Side-chain replacements in a nanobody directed at methionine–tRNA ligase

This site on methionine–tRNA ligase poses a problem of mixed chemistry. Hydrophobic side chains on its strands lie among charged residues and loops rich in asparagine and aspartate, so a binder must cover nonpolar surface while leaving the polar groups either paired or exposed to water.

Target sequence: MNFGDKMDINVKLEDFQKIDMRVGKIKEVKDIEGSKNLYHLIIDLGDKEYNSVAGIANAYKKEELIGKKVIVITNLEPRKIRGILSNCMILAAVDNDKISLLTIDKDLNVGSKIF

Starting nanobody sequence: QVQLQESGGGLVMTGGSLRLSCAVSGRTDIRYSMAWFRQAPGKEREFVSGMRWGGGSTYSADSVKDRFTISRDKTKNTVYLQMNSLKPEDTAVYYCAAIDAIYGLGIRDADMQDYWGQGTQVTVSS

Structure prediction before any mutation:
């Protein structure tokens, strides 16, 4: 039963390699009309800017997000949320209602690949 | 192709208890985070309690935090909401919802949920 429990199944290396993850930099943070928890993020990945819709407004103020380097998945199928086409996903660690965005320990260029 | 069916609602007196169930069927090989929402007349659906996939991470909205507990039965595809010390303001239709675990940051947001149950009415009388 995989419902709600941590799975004890090994992932194949070739499946993990399908996921494209990069360092991105948050350029803009916009409110989304009608939502108290979602931000519309504009994220620079070096080649272009990407859109992400993320439920982090209860954990982060806009000013602490602008300029922040984050880890993003760039190749999930896009998803439309509140009229915004979200074409990348930021990564975070969570502990109950606490959210901490993943970032790089030592500074690297926008677009750097995650292994 | 996930289906959610709530049960266990009803009429209960102030201070009473009620346990809601959410039966999950369909594609259960996909990882889901589960949540309870509620909607009182004239109000928007609001987050009540959530359980992210991966175990150990549950939480409830501040208004119900000490009174409501989300849980699951590992031998059944069923999620529960234990509701204690009920108040008239808890009167609402309660909905079970599921979101793909990859989108777990959106568990509190009604607009992010992939699947919804049909709802079960809870009425708390004075």
């Amino acid at each position: 039963m995989n419902f709600g429990d941590k799975m004890d199944i090994n992932v194949k290396l070739e499946d993990f390699q399908k996921i494209d993850m990069r360092v991105g930099k948050i350029k803009e943070v916009k409110d989304i009309e009608g939502s108290k928890n979602l931000y519309h993020l504009i994220i620079d990945l070096g080649d272009k800017e990407y859109n992400s819709v993320a439920g982090i407004a209860n954990a982060y103020k806009k000013e602490e997000l602008i300029g922040k380097k984050v880890i993003v998945i760039t190749n999930l199928e896009p998803r439309k949320i509140r009229g915004i086409l979200s074409n990348c996903m930021i990564l975070a660690a969570v502990d109950n209602d606490k959210i901490s965005l993943l970032t790089i320990d030592k500074d690297l260029n926008v677009g750097s690949k995650i292994f | 192709q996930v289906q959610l069916q709530e049960s266990g609602g009803g009429l209960v007196m102030t201070g009473g208890s009620l346990r809601l169930s959410c039966a999950v069927s369909g594609r259960t090989d996909i990882r889901y985070s589960m949540a309870w929402f509620r909607q009182a007349p004239g109000k928007e659906r609001e987050f009540v309690s959530g359980m992210r996939w991966g175990g150990g991470s549950t939480y409830s909205a501040d208004s119900v935090k000490d009174r409501f507990t989300i849980s699951r039965d590992k031998t059944k595809n069923t999620v529960y909401l234990q509701m204690n010390s009920l108040k008239p303001e808890d009167t609402a239709v309660y909905y079970c919802a599921a979101i793909d675990a990859i989108y777990g940051l959106g568990i509190r947001d009604a607009d992010m949920q992939d699947y919804w149950g049909q709802g079960t009415q809870v009425t708390v009388s004075s």

All structures and binding effects described here are computed, and none is measured. Residues are numbered sequentially along each chain, without an antibody numbering scheme. Each round makes replacements in the template, the best binder so far, and is judged against it.

In round 1, predicted binding after Y103L deteriorates. In the template, CDR3 residue Tyr103 rests against target Arg79 and Met89, whereas the leucine variant cannot be placed with confidence. A broad aromatic face probably suits these long side chains better than a smaller, branched group.

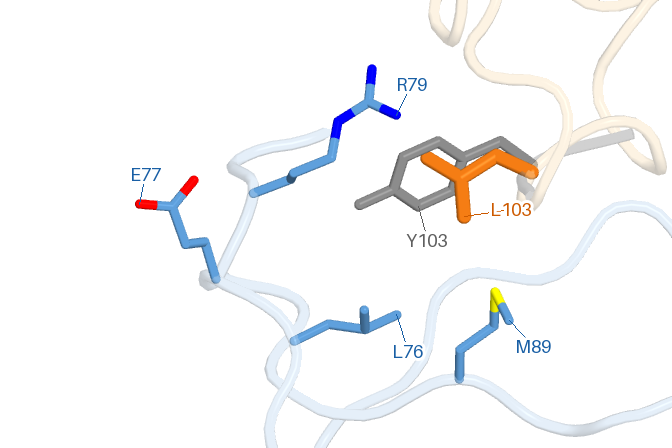
Y103L near target Leu76, Glu77, Arg79 and Met89, with the old side chain gray, the new one orange and target residues blue. In every panel, a dashed line is a polar contact in that particular model; the description keeps to bonds found in a majority of the models.

In round 2, the D114L change seems to hurt predicted binding severely. Asp114 of CDR3 forms a salt bridge with target Arg79, and no reliable complex emerges with leucine. Loss of the charge pair is the likely cause.

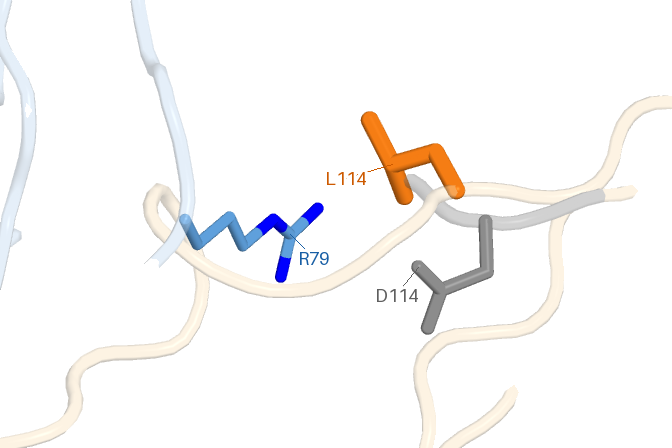
D114L laid onto the template's pose, with target Arg79.

In round 3, R52K makes for a worse predicted binder. Arg52 of CDR2 lies against target Val94 and hydrogen bonds to the backbone of target Asn96. Lysine leaves the binding mode uncertain, suggesting that positive charge alone does not satisfy this position.

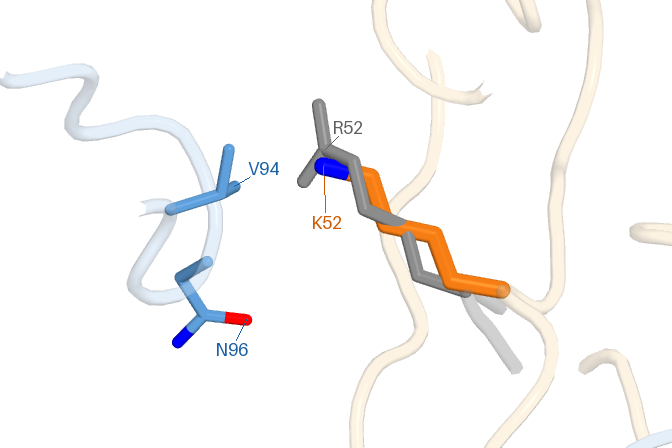
R52K with target Val94 and Asn96.

Following Y32S in round 4, the nanobody is predicted to bind more weakly. Tyr32 of CDR1 has no steady contact with the target, yet the serine variant lacks a dependable pose. The contacts do not explain this, although the ring may support the loop's shape.

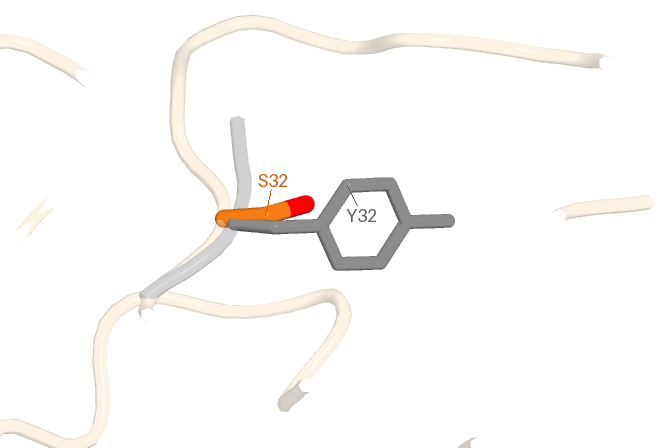
Y32S laid onto the template's pose, with no target residue close enough to draw.

In round 5, modelled binding after S57D remains comparable. Both residues at this CDR2 position hydrogen bond to the backbone of target Asn96, which may explain the tolerance. Binder Arg108 also comes against target Asn37, but the replacement is not kept.

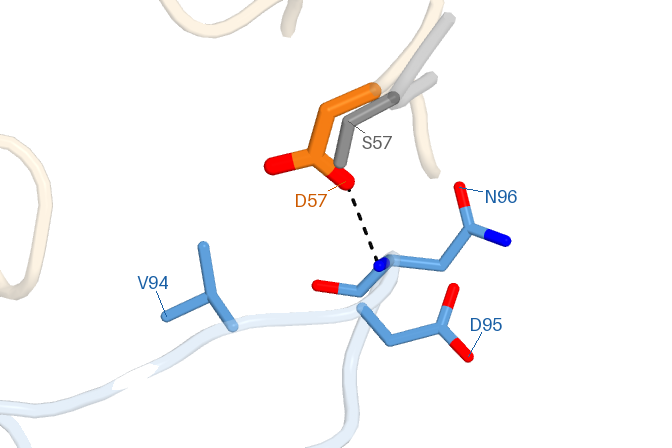
S57D with target Val94, Asp95 and Asn96.

In round 6, the D114I change appears to hurt computed binding greatly. Isoleucine cannot form the salt bridge to target Arg79, and the variant has no trustworthy placement. The similar results for two differently branched side chains point to the missing carboxylate.

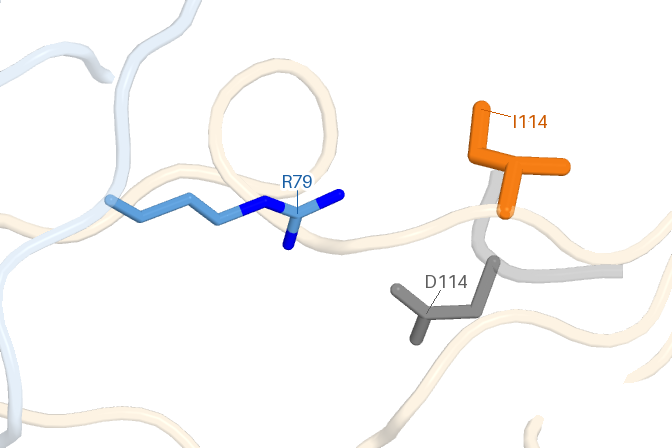
D114I laid onto the template's pose, with target Arg79.

In round 7, T58H makes for an essentially unchanged binder in the predictions. This CDR2 residue hydrogen bonds to target Asn96 through its backbone, as histidine also does. New contacts from binder Arg31, Asn77 and Ile102 to target Asn2, Met1 and Leu76, respectively, bring no clear benefit, and the template stands.

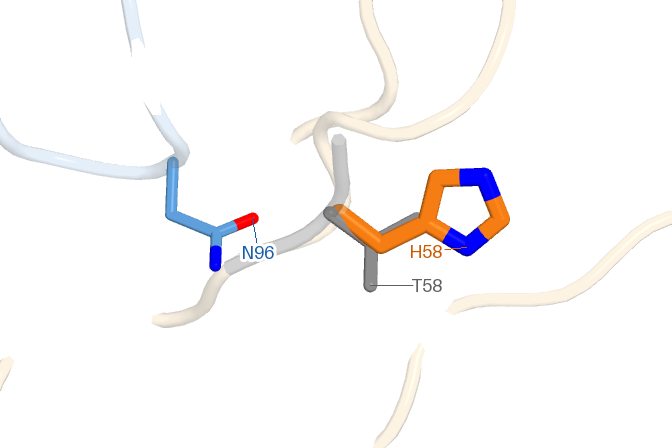
T58H with target Asn96.

Following R52Y+M112W in round 8, the nanobody is predicted to bind more strongly, and both replacements enter the template. Binder Tyr52 keeps the contact with target Val94 but gives up the hydrogen bond to Asn96. In CDR3, Trp112 retains methionine's packing against target Leu38 and Ile81 and its backbone hydrogen bond to Arg79, while adding packing against Val53 and Arg79. Binder Leu105 gains contacts with target Ile56 and Ile90, plus a hydrogen bond between its backbone and that of target Gly55. The larger indole plausibly fills this hydrophobic patch better, though neither replacement is tested alone.

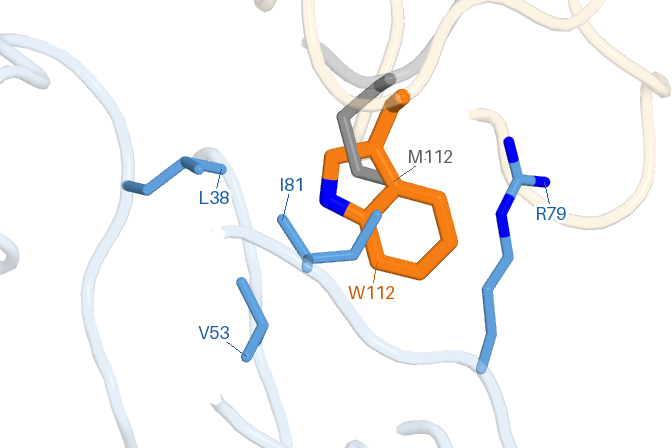
M112W with target Leu38, Val53, Arg79 and Ile81.

In round 9, predicted binding after Y32F stays about the same. Binder Tyr32 now grazes target Asn2, and phenylalanine just brushes target Phe3, which binder Asn77 also meets. Taken with round 4, this suggests that the ring matters more than its hydroxyl. The template keeps tyrosine.

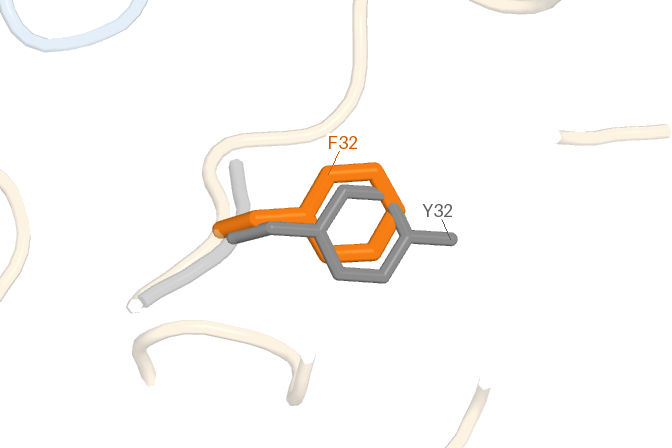
Y32F, with no target residue close enough to draw.

In round 10, the R31F change seems to hurt modelled binding badly. Arg31 of CDR1 lies against target Met7, but the phenylalanine variant yields no convincing complex. Although methionine is nonpolar, this spot may need a flexible side chain or a polar tip.

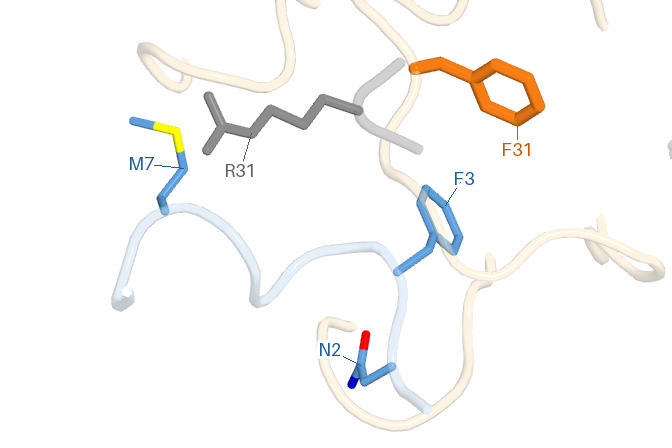
R31F with target Asn2, Phe3 and Met7.

In round 11, Y103R+R108L makes for a poorer predicted binder. Binder Arg103 trades tyrosine's packing against target Arg79 and Met89 for a positive charge close to Arg79. In the template, CDR3 residue Arg108 touches target Asn37 and Asn58 and hydrogen bonds to the latter, whereas leucine engages only Asn37, by packing and a backbone hydrogen bond. Binder Ser57 gains packing against target Asn96, but binder Leu105 loses its bond to target Gly55. Repulsion and lost hydrogen bonds may both contribute.

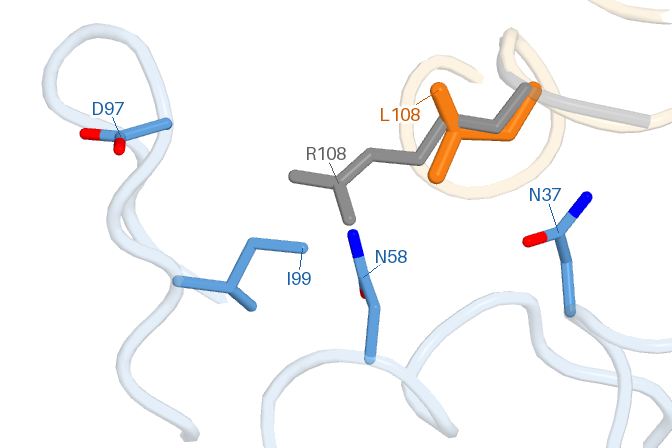
R108L with target Asn37, Asn58, Asp97 and Ile99.

Following W53Y in round 12, the nanobody is expected to bind about as strongly as before. At this CDR2 position, tyrosine preserves packing against target Phe3 and Gly4 but loses tryptophan's hydrogen bond to Asn2 and contact with Met7. Binder Arg31 also leaves target Met7, so that contact alone probably does not explain round 10. Tryptophan stays in the template.

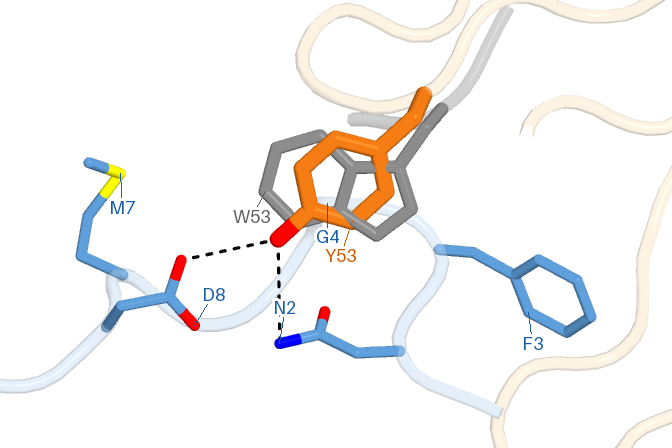
W53Y with target Asn2, Phe3, Gly4, Met7 and Asp8.

In round 13, computed binding after Y103W+D114Y deteriorates. Binder Trp103 still covers target Arg79 and Met89, while binder Tyr114 merely leans on Arg79 in place of the salt bridge. Binder Leu105 loses its bond to target Gly55 and its contact with Ile90. The lost charge pair fits rounds 2 and 6, but the bulkier tryptophan may share responsibility.

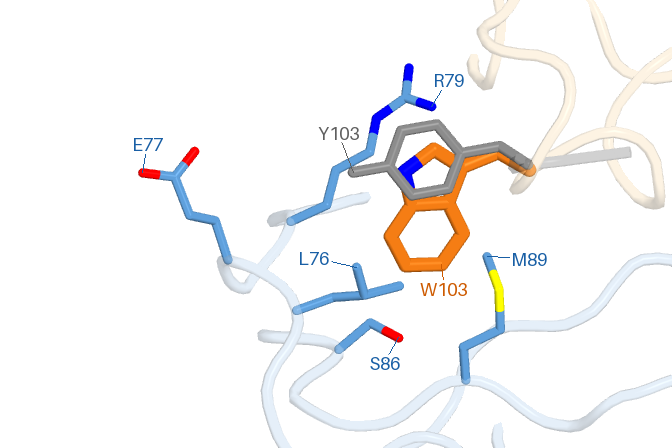
Y103W with target Leu76, Glu77, Arg79, Ser86 and Met89.

In round 14, the Y52F+R108S change appears to hurt predicted binding sharply. It removes the hydroxyl from the binder ring beside target Val94 and shortens the side chain that reaches target Asn37 and Asn58. The resulting pose is too uncertain to interpret. Both variants lacking binder Arg108 fare worse, hinting at its value, although neither isolates it.

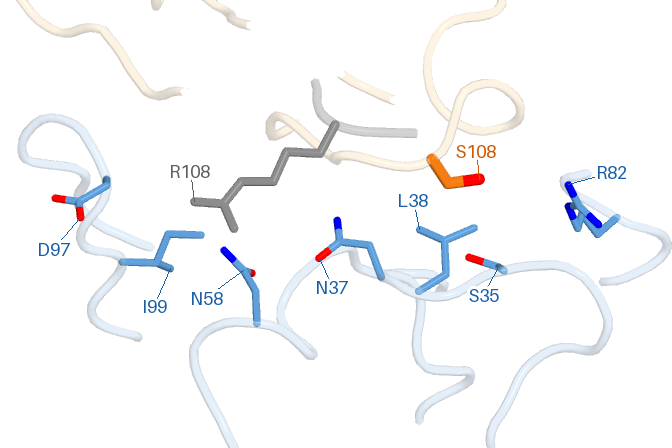
R108S laid onto the template's pose, with target Ser35, Asn37, Leu38, Asn58, Arg82, Asp97 and Ile99.

In round 15, G56L+S57E makes for a worse modelled binder. In CDR2, Leu56 loses glycine's glancing contact with target Asn96, and Glu57 only skims that residue, whose backbone serine had bonded. Binder Thr58 and Leu105 lose their hydrogen bonds to target Asn96 and Gly55, and binder Arg108 no longer packs against target Asn58. Since aspartate is tolerated at position 57, glutamate's length or the loss of glycine's flexibility is a likelier cause than charge alone.

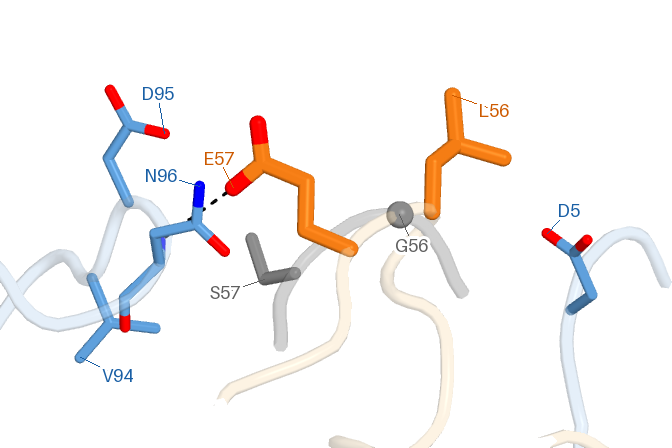
G56L+S57E with target Asp5, Val94, Asp95 and Asn96.

Following D109S in round 16, the nanobody is predicted to bind more strongly, and serine is carried forward. Both residues at this CDR3 position sit against target Leu38. Elsewhere, framework Glu44 gains a salt bridge to target Arg82, and the backbone of binder Arg108 bonds to target Asn37. A small neutral residue is probably easier to accommodate beside leucine than a carboxylate, and may let its neighbours settle.

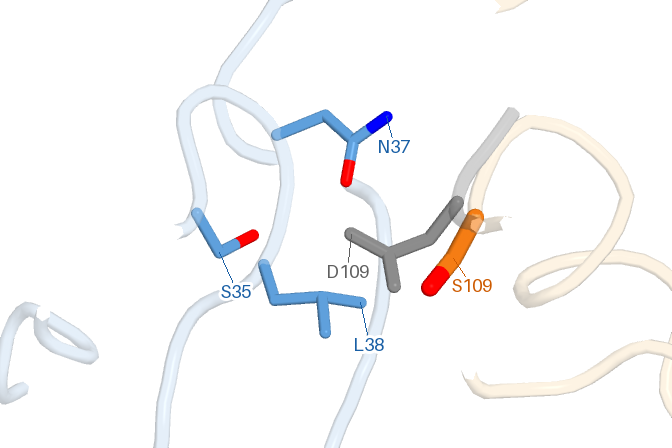
D109S with target Ser35, Asn37 and Leu38.

In round 17, predicted binding after Y59F improves, and the replacement joins the template. The CDR2 ring lies against target Asn96 and Asp97 with or without its hydroxyl, and binder Thr28 gains a contact with target Met1. The unchanged local contacts offer no clear reason for the gain.

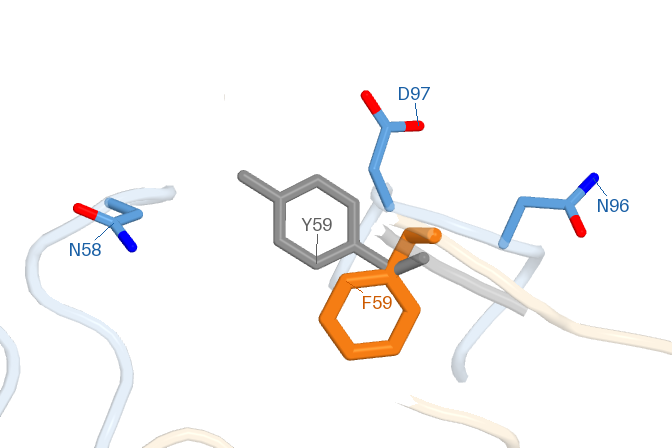
Y59F with target Asn58, Asn96 and Asp97.

In round 18, the S109Y change seems to hurt computed binding severely. Binder Ser109 fits against target Leu38, whereas the tyrosine variant cannot be positioned reliably. The ring is probably too large for the space, and serine is retained.

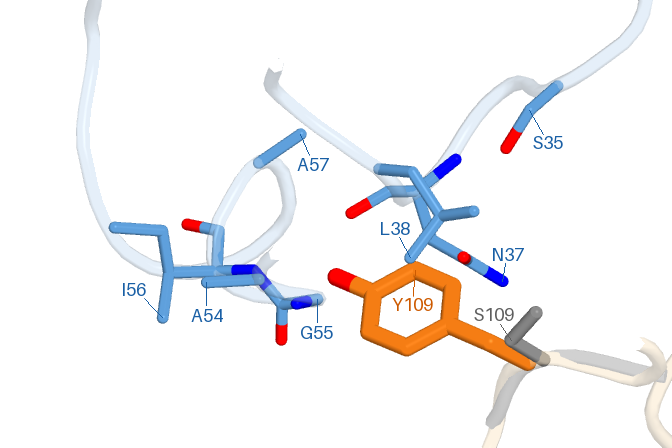
S109Y laid onto the template's pose, with target Ser35, Asn37, Leu38, Ala54, Gly55, Ile56 and Ala57.

The best design overall carries R52Y+Y59F+D109S+M112W. It is predicted to bind far better than the starting nanobody, and its interface is modelled with confidence.

Final nanobody sequence: QVQLQESGGGLVMTGGSLRLSCAVSGRTDIRYSMAWFRQAPGKEREFVSGMYWGGGSTFSADSVKDRFTISRDKTKNTVYLQMNSLKPEDTAVYYCAAIDAIYGLGIRSADWQDYWGQGTQVTVSS

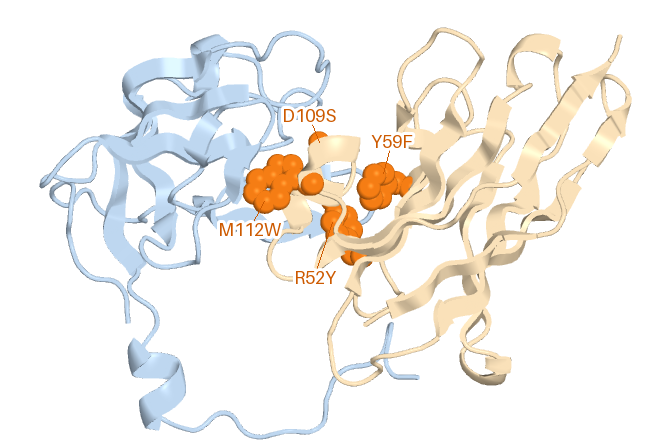
The final complex, with the target pale blue, the binder pale orange and side chains that differ from the start as orange spheres.

The predictions favor a CDR3 that combines hydrophobic packing with acidic partners for the target's arginines. Binder Trp112 covers target Leu38, Val53 and Ile81, binder Leu105 meets target Ile56, Ile90, Ala92 and Ile99, and binder Tyr103 presents a ring to target Arg79 and Met89. Binder Asp114 pairs with target Arg79, while binder Asp111 and framework Glu44 pair with target Arg82. Binder position 109 does best small and neutral, and arginine appears worth keeping at 108.

In CDR2, the favored design has tyrosine at 52 against target Val94, phenylalanine at 59 against target Asn96 and Asp97, and hydrogen bonds from positions 57 and 58 to Asn96. Binder Val24, Met34, Arg72 and Val79 surround target Phe3, although none is varied. In the binder, the predictions argue against removing the acid at 114, placing leucine or a positive charge at 103, adding a bulky ring at 109 or 31, dropping the ring at 32, using lysine at 52, or enlarging 56 and 57 together.